# Tuning a minibinder against a DUF504 domain-containing protein

The starting design was a 65-residue minibinder that laid two helices against a DUF504 domain-containing protein. All the structures here are computer models, and each change in binding was predicted, not measured.

Target sequence: METKFELIEKELIENLYFPTEQVLEELKDRTQLKAELERAQVLGNVEHAKIKIYFEDAVSKKVVDTTVWGVTDQEIILKKGVTIPIHRIYKIV

Starting binder: MIIRLINGGGYTRRELERIMIELIREITAKHPGDERVEREIRYLLRELAITGNYERVIRALERLL

Predicted complex (target, then binder):
């Protein structure tokens, strides 16, 4: 069975509802994700590079292609102040 | 409506993060597509990552409204 992430435009993310459950159960995976997000912020701020962010809201698995502006303890901040809670992110590319 | 910093202490980091994010959303809504404003926001978020100084960054963001 194939799991697909549906493309979403960043402007629609603010309408999504995110459950409280973490999508990555293992601490090592969450630690690795955090390091990758911090690198993505550097790339977005210096090189304006877009990345793909794979995440899941209450409805389905989604992917957005955008620039990371900031990373806080609990959320990433995307262009226009759109946020995704880190506990709902599977990976970035 | 702008959430303004009041004199000294009392805000947790989580509250300051919320204030900052709401300011960013207001600024970008008032200045849609303005690359100079977006560049300033990115610089401030980079400064935040380096310094951890939410109050300084929030005050700078307020000037962009």
């Amino acid at each position: 069975m194939e799991t697909k992430f549906e493309l979403i435009e960043k402007e629609l993310i603010e309408n999504l509802y995110f459950p409280t459950e973490q999508v990555l159960e293992e601490l090592k995976d969450r630690t690795q994700l955090k390091a990758e997000l911090e690198r993505a912020q550097v790339l977005g701020n210096v090189e304006h590079a877009k990345i793909k962010i794979y995440f899941e809201d209450a409805v389905s698995k989604k992917v957005v292609d955008t620039t990371v502006w900031g990373v806080t303890d609990q959320e990433i901040i995307l262009k226009k102040g759109v946020t995704i809670p880190i506990h709902r992110i599977y990976k970035i590319v | 409506m702008i959430i303004r910093l009041i004199n000294g202490g009392g805000y947790t980091r989580r509250e300051l993060e919320r204030i900052m994010i709401e300011l960013i959303r207001e600024i970008t809504a008032k200045h849609p597509g303005d690359e100079r404003v977006e560049r300033e926001i990115r610089y401030l978020l980079r400064e935040l990552a380096i310094t951890g100084n939410y109050e300084r960054v929030i005050r700078a963001l307020e000037r962009l409204l």

The binder's first helix ran along the target's strands and loops. Its Arg13 and Arg14 formed salt bridges with target Asp73 and Glu75, its Ile21 rested on Ile77 and Thr83, and its Arg25 hydrogen-bonded to Gly81 and Thr83. The second helix reached target Gln41, Asn45 and His48. Side chains from both helices gathered around the target's Trp69.

Each variant was built on the best design so far, called the parent, and compared with it. Mutations always refer to the binder.

## Arg42 to Asn

With Arg42 changed to Asn, the binder likely ranked below its parent. The arginine had lain against target Asn45, His48 and Trp69, with a hydrogen bond to His48. Asparagine kept that bond and added others to Gly44 and Asn45, though it no longer packed against His48. Elsewhere, binder Arg14 lost its salt bridge to target Glu75. The extra hydrogen bonds brought no net benefit, and Arg42 stayed.

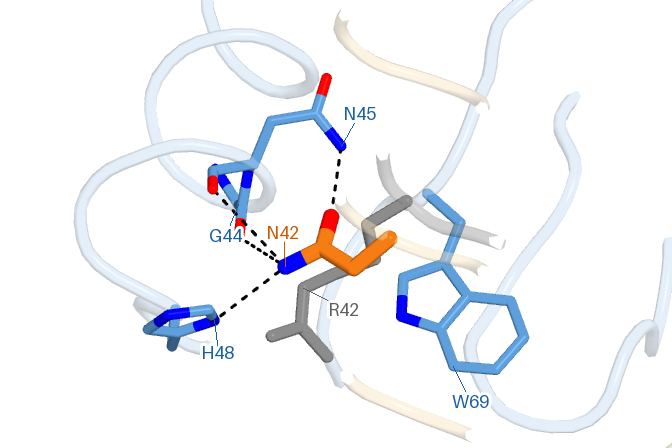
Arg42 to Asn beside target Gly44, Asn45, His48 and Trp69, with the old side chain in gray, the new one in orange and target residues in blue. Throughout, dashed lines are the polar contacts of just the one model drawn; the text goes by what most predictions agree on, which may be fewer bonds.

## Ile21 to Phe and Glu38 to Ile

My reading of the prediction is that Ile21 to Phe with Glu38 to Ile weakened binding greatly. Ile21 had sat on target Ile77 and Thr83, while binder Glu38 had touched Trp69 and paired with Lys79. The variant could not be placed reliably on the target. A crowding ring or the lost charge pair could be responsible, but the two were not tested apart.

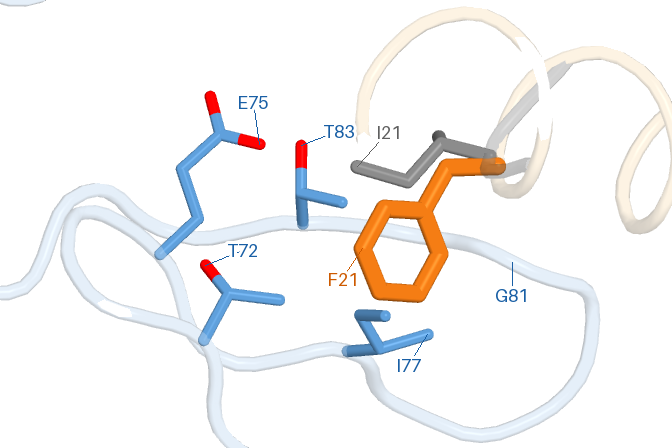
Ile21 to Phe, laid onto the parent's pose, near target Thr72, Glu75, Ile77, Gly81 and Thr83.

## Met20 to Val, Ile24 to Val and Ile41 to Glu

Met20 to Val, Ile24 to Val and Ile41 to Glu together brought a large predicted loss in complex formation. Met20 had only grazed the target, but both isoleucines had leaned on its Trp69. No convincing binding mode emerged. Glu41 is a plausible suspect, since burying a charge against an aromatic ring means giving up favorable contact with water.

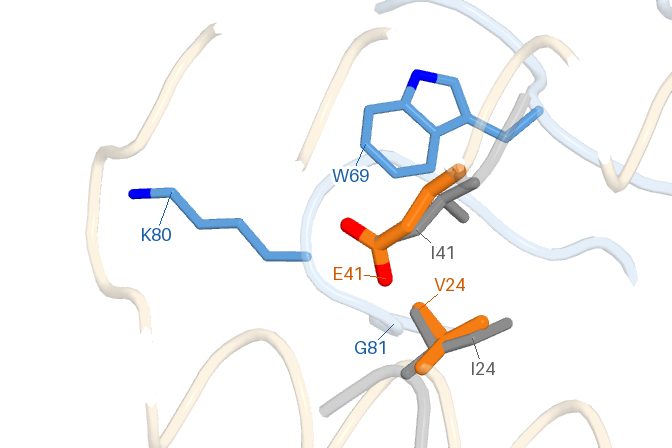
Ile24 to Val and Ile41 to Glu with target Trp69, Lys80 and Gly81.

## Ile24 to Met, Glu38 to Lys and Leu45 to His

With Ile24 to Met, Glu38 to Lys and Leu45 to His, the binder likely fell far below its parent. All three original residues had touched target Trp69, and the model could no longer settle on a pose. Lys38 may have repelled target Lys79, and His45 may have been too polar for the surface leucine had covered.

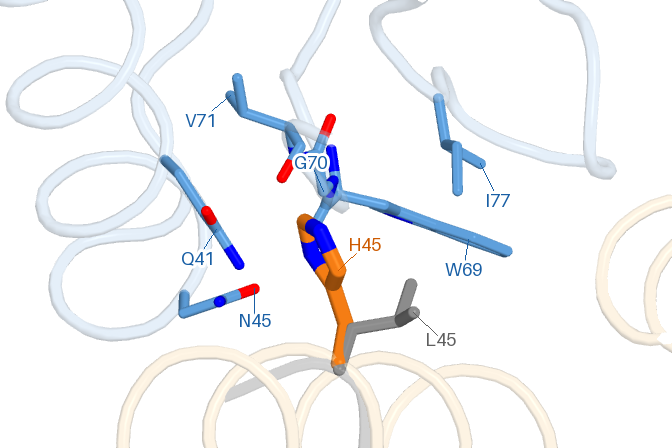
Leu45 to His, laid onto the parent's pose, among target Gln41, Asn45, Trp69, Gly70, Val71 and Ile77.

## Glu17 to Thr, Arg25 to Tyr and Ile41 to Lys

I would expect from the model that Glu17 to Thr, Arg25 to Tyr and Ile41 to Lys sharply weakened binding. The position of the binder was again uncertain. This set replaced Glu17 where it lay on target Thr72, removed the arginine that bonded to Gly81 and Thr83, and put a charge where Ile41 had met Trp69. Both charges tried at position 41 fared badly, though always alongside other mutations.

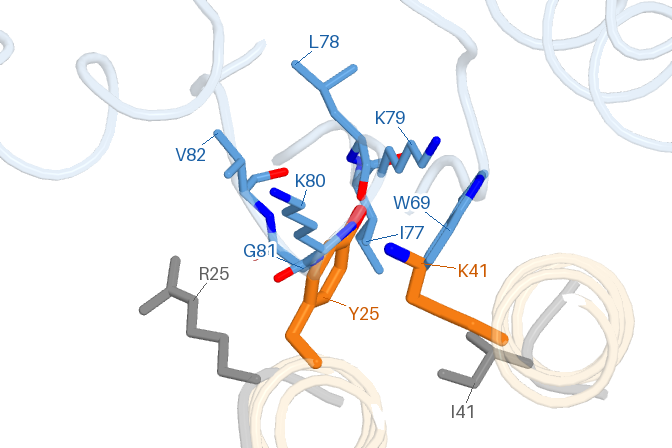
Arg25 to Tyr and Ile41 to Lys, laid onto the parent's pose, with target Trp69 and the stretch from Ile77 to Val82.

## Ala49 to Lys

For Ala49 to Lys, the predicted consequence was a gain in binding. Alanine had hardly reached target Gln41, whereas lysine extended to the target's Glu38, packed against it and formed a salt bridge. That added reach and complementary charge probably outweighed the loss of binder Arg14's salt bridge and Leu45's backbone hydrogen bond. This variant became the parent.

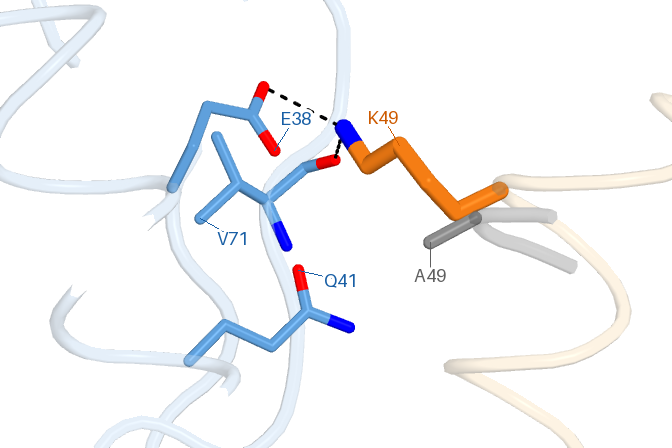
Ala49 to Lys near target Glu38, Gln41 and Val71.

## Leu45 to Asn

With Leu45 changed to Asn, the binder likely ranked far below the new parent. Asparagine still touched target Trp69 and made a backbone hydrogen bond to Gln41, while binder Thr28 slipped off Trp69. The likely problem was chemical: a polar amide is a poor substitute for leucine's hydrocarbon against a tryptophan ring.

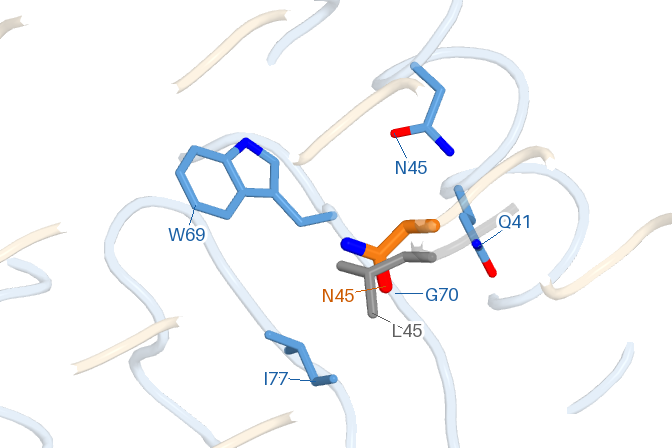
Leu45 to Asn among target Gln41, Asn45, Trp69, Gly70 and Ile77.

## Glu17 to Leu

Going by the prediction, Glu17 to Leu weakened binding. Glutamate had packed on target Thr72, uncomfortably close to the negative Asp73. Leucine removed that like-charge pairing but only brushed Thr72 and Glu75. Along the helix, binder Arg18 lost a salt bridge to Glu75, Ile21 left Ile77, and Arg25 traded its bond to Thr83 for a salt bridge with target Glu14. This polar edge seemed a poor home for leucine.

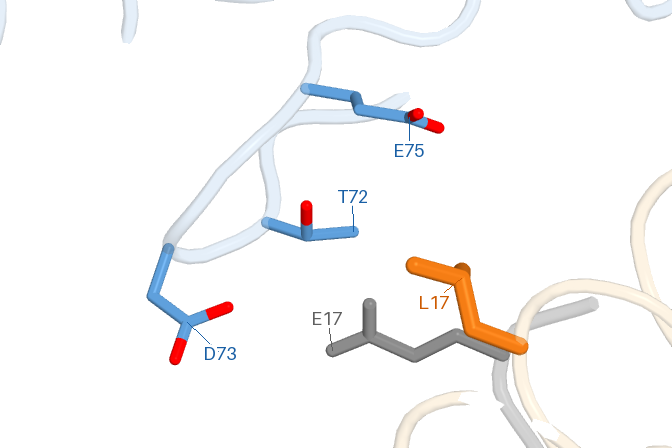
Glu17 to Leu near target Thr72, Asp73 and Glu75.

## Lys49 to Phe

Lys49 to Phe meant a computed loss in complex formation. The ring still packed against target Glu38 but could not form a salt bridge. Nothing else changed at the interface, which suggests that the charge pair had been useful and that this packing alone could not replace it.

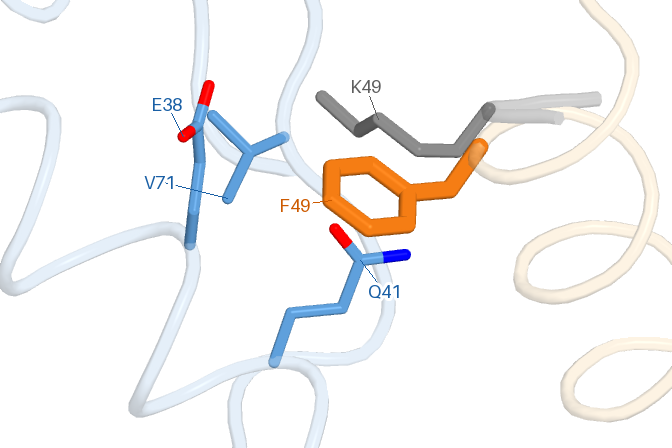
Lys49 to Phe near target Glu38, Gln41 and Val71.

## Arg42 to Leu and Lys49 to Asn

Carrying Arg42 to Leu and Lys49 to Asn, the binder probably ranked below its parent in the model. Leu42 stayed on target Asn45 and Trp69 but lost hold of His48. Asn49 gave up target Glu38 and only skimmed Gln41. Either shortened side chain could have contributed.

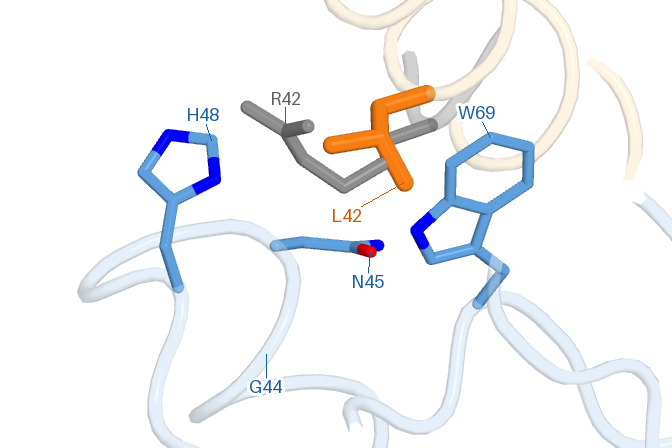
Arg42 to Leu beside target Gly44, Asn45, His48 and Trp69.

## Arg14 to Ala, Glu17 to Gln and Ile24 to Val

My guess from the model is that Arg14 to Ala, Glu17 to Gln and Ile24 to Val left binding about unchanged. Ala14 lost arginine's hydrogen bond to target Gln74. Gln17 kept the contact with Thr72 and replaced the repulsion from Asp73 with a hydrogen bond, while Val24 still reached Trp69. Gains and losses may have cancelled, and the parent was retained.

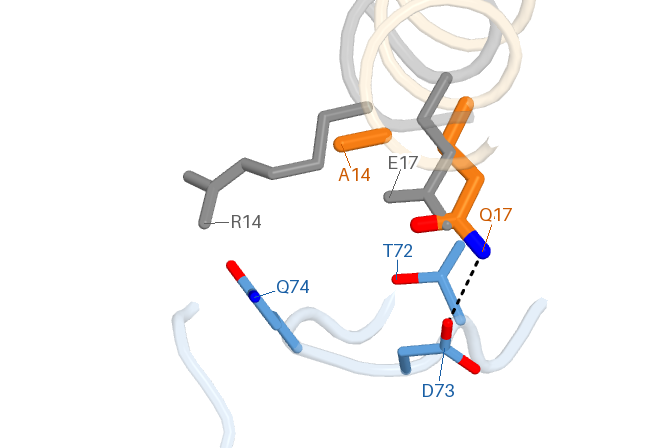
Glu17 to Gln and Arg14 to Ala with target Thr72, Asp73 and Gln74.

## Arg25 to Val

The predicted result of Arg25 to Val was a loss of affinity. Valine still touched target Gly81, but its side chain could not make arginine's hydrogen bonds to the Gly81 backbone and Thr83. Binder Lys49 also packed less closely against target Glu38. Position 25 appeared to benefit from a long hydrogen-bond donor.

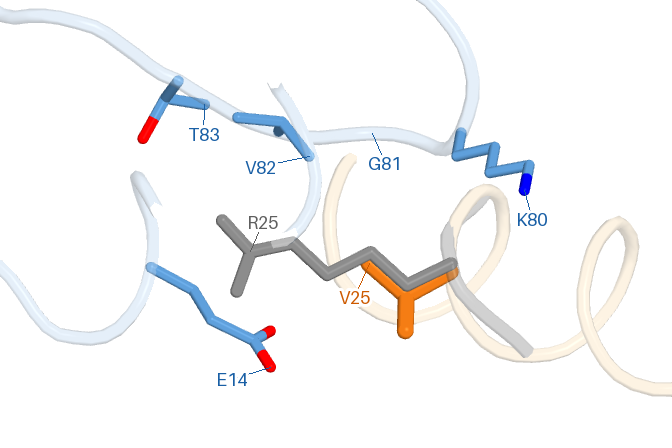
Arg25 to Val near target Glu14, Lys80, Gly81, Val82 and Thr83.

## Ile24 to Val, Leu45 to Phe and Lys49 to Pro

With Ile24 to Val, Leu45 to Phe and Lys49 to Pro, the binder was predicted to rank far below its parent. Val24 and Phe45 both kept target Trp69, and they added Gly81 and Ile77 respectively. Pro49, however, lost the salt bridge to target Glu38 and found no lasting partner. Proline may also have distorted the helix, though the larger Phe45 cannot be cleared of blame.

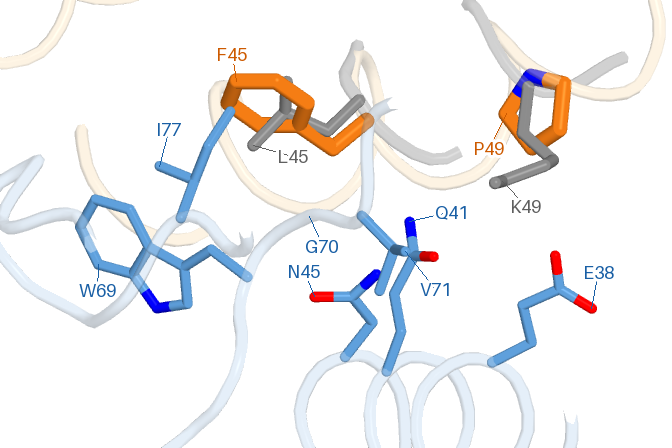
Leu45 to Phe and Lys49 to Pro with target Glu38, Gln41, Asn45, Trp69, Gly70, Val71 and Ile77.

## Arg14 to Ala and Arg42 to Pro

As I read the prediction, Arg14 to Ala with Arg42 to Pro made little difference to binding. Ala14 let go of target Gln74, and Pro42 let go of His48 while staying on Asn45 and Trp69. Binder Glu38 regained a salt bridge to target Lys79, which may have compensated. The contacts do not really explain why proline was tolerated here when asparagine was not. Neither mutation was kept.

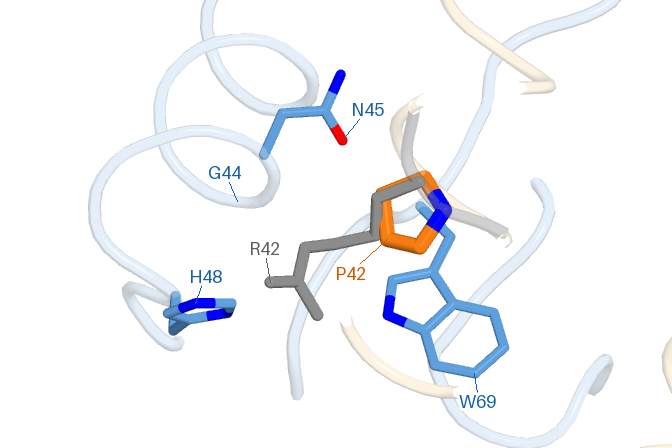
Arg42 to Pro beside target Gly44, Asn45, His48 and Trp69.

## Glu17 to Gln and Met20 to Leu

Glu17 to Gln and Met20 to Leu made no real difference to computed complex formation. Gln17 again touched target Thr72 and hydrogen-bonded to Asp73, while Leu20, like methionine, only grazed Ile77. Relieving the like-charge pairing brought no evident advantage, so the Lys49 parent remained.

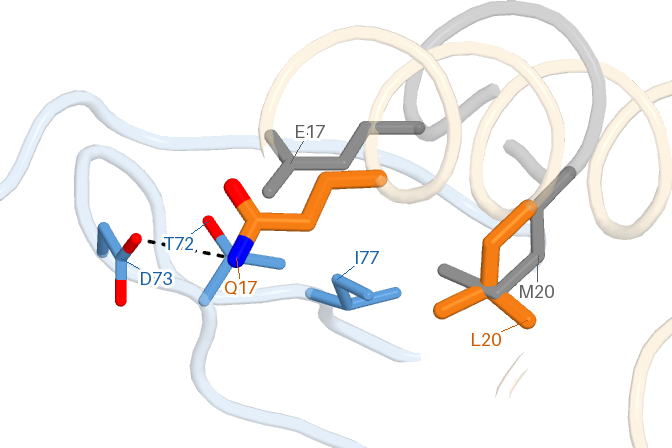
Glu17 to Gln and Met20 to Leu with target Thr72, Asp73 and Ile77.

## Arg13 to Tyr, Glu38 to Leu and Lys49 to Tyr

With Arg13 to Tyr, Glu38 to Leu and Lys49 to Tyr, the binder likely ranked far below its parent. No dependable pose was found. The set removed the side chains that formed salt bridges with target Asp73 and Glu38, along with the binder's acid beside Trp69. Losing so many charges together may have been too much, but no single mutation can be blamed.

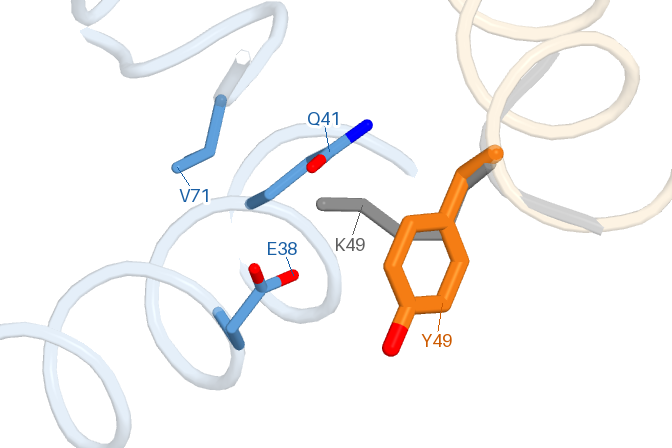
Lys49 to Tyr, laid onto the parent's pose, near target Glu38, Gln41 and Val71.

## Glu38 to Asp and Tyr43 to Arg

I take the model to mean that Glu38 to Asp with Tyr43 to Arg strengthened binding. Asp38 packed on target Trp69 as glutamate had, and neither residue at position 43 made steady contact with the target. The contacts leave this gain unexplained. Both mutations were carried forward, joining Lys49 in the new parent.

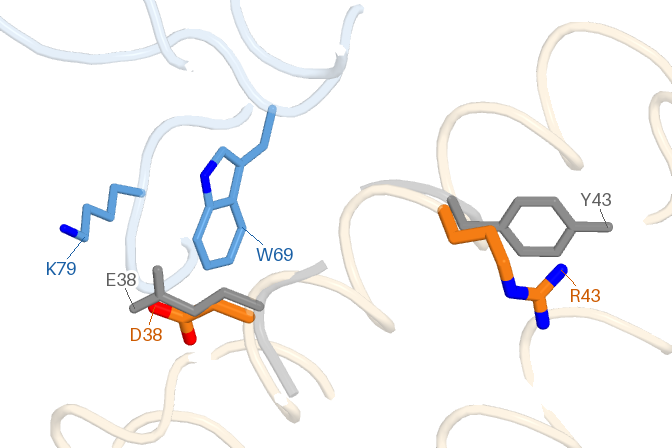
Glu38 to Asp and Tyr43 to Arg with target Trp69 and Lys79.

## Thr28 to Ser, Arg46 to Tyr and Lys49 to Tyr

Thr28 to Ser, Arg46 to Tyr and Lys49 to Tyr produced a predicted gain in complex formation. Ser28 stayed on target Lys80 but gave up threonine's backbone hydrogen bond there and its contact with Trp69. Tyr46 packed on target Asn45, which arginine had barely reached. Tyr49 exchanged the salt bridge to target Glu38 for packing on Gln41 and Val42.

Elsewhere, binder Asp38 paired with Lys79 and Leu45 reached Ile77, although Ile24 left Trp69. Broader coverage of the target's helix may explain the gain. The credit belongs to the set, which was kept, since Tyr49 had also appeared in a much poorer combination.

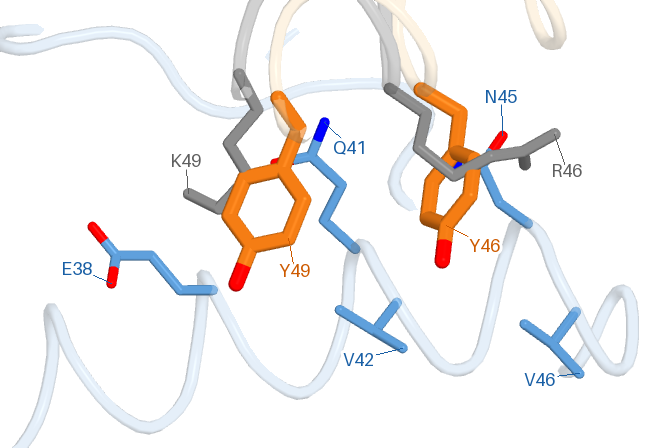
Lys49 to Tyr and Arg46 to Tyr with target Glu38, Gln41, Val42, Asn45 and Val46.

## The final design

That last variant was the best overall. It carried Ser28, Asp38, Arg43, Tyr46 and Tyr49, had a confidently modelled interface, and was predicted to bind far better than the starting design.

Final binder: MIIRLINGGGYTRRELERIMIELIREISAKHPGDERVDREIRRLLYELYITGNYERVIRALERLL

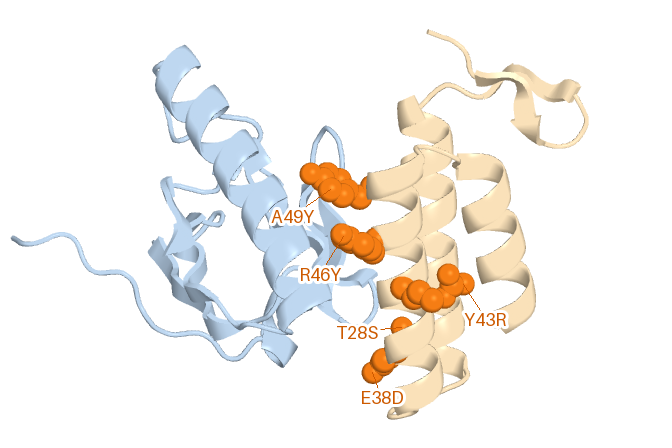
The final complex, with the target in pale blue, the binder in pale orange and side chains that differ from the start as orange spheres.

## What this target wants

The predictions favor a hydrophobic center, with binder Ile41 and Leu45 on target Trp69 and Ile21 on Ile77 and Thr83. Asparagine at position 45 was very costly by itself. Charges at 41 and phenylalanine at 21 or 45 appeared only in very poor combinations, so they merit caution.

Around that center, the models favor Arg25 for hydrogen bonds to target Gly81 and Thr83, and an acid at binder position 38 near Lys79. Every variant without that acid fared badly, though each had other mutations too. The best design also kept Arg13 opposite Asp73 and Arg42 against His48, although Arg42 was replaceable in one combination. Position 17 suited Glu or Gln better than Leu, while Arg14 could go and Ile24 could shrink to Val in sets with no net predicted cost.

At position 49, the predictions favor a side chain long enough to engage the target: lysine pairing with its Glu38 or, in the best design, tyrosine lying on its Gln41 and Val42, accompanied by Tyr46 and Ser28. Phenylalanine alone was no substitute for the lysine, and proline there is best avoided.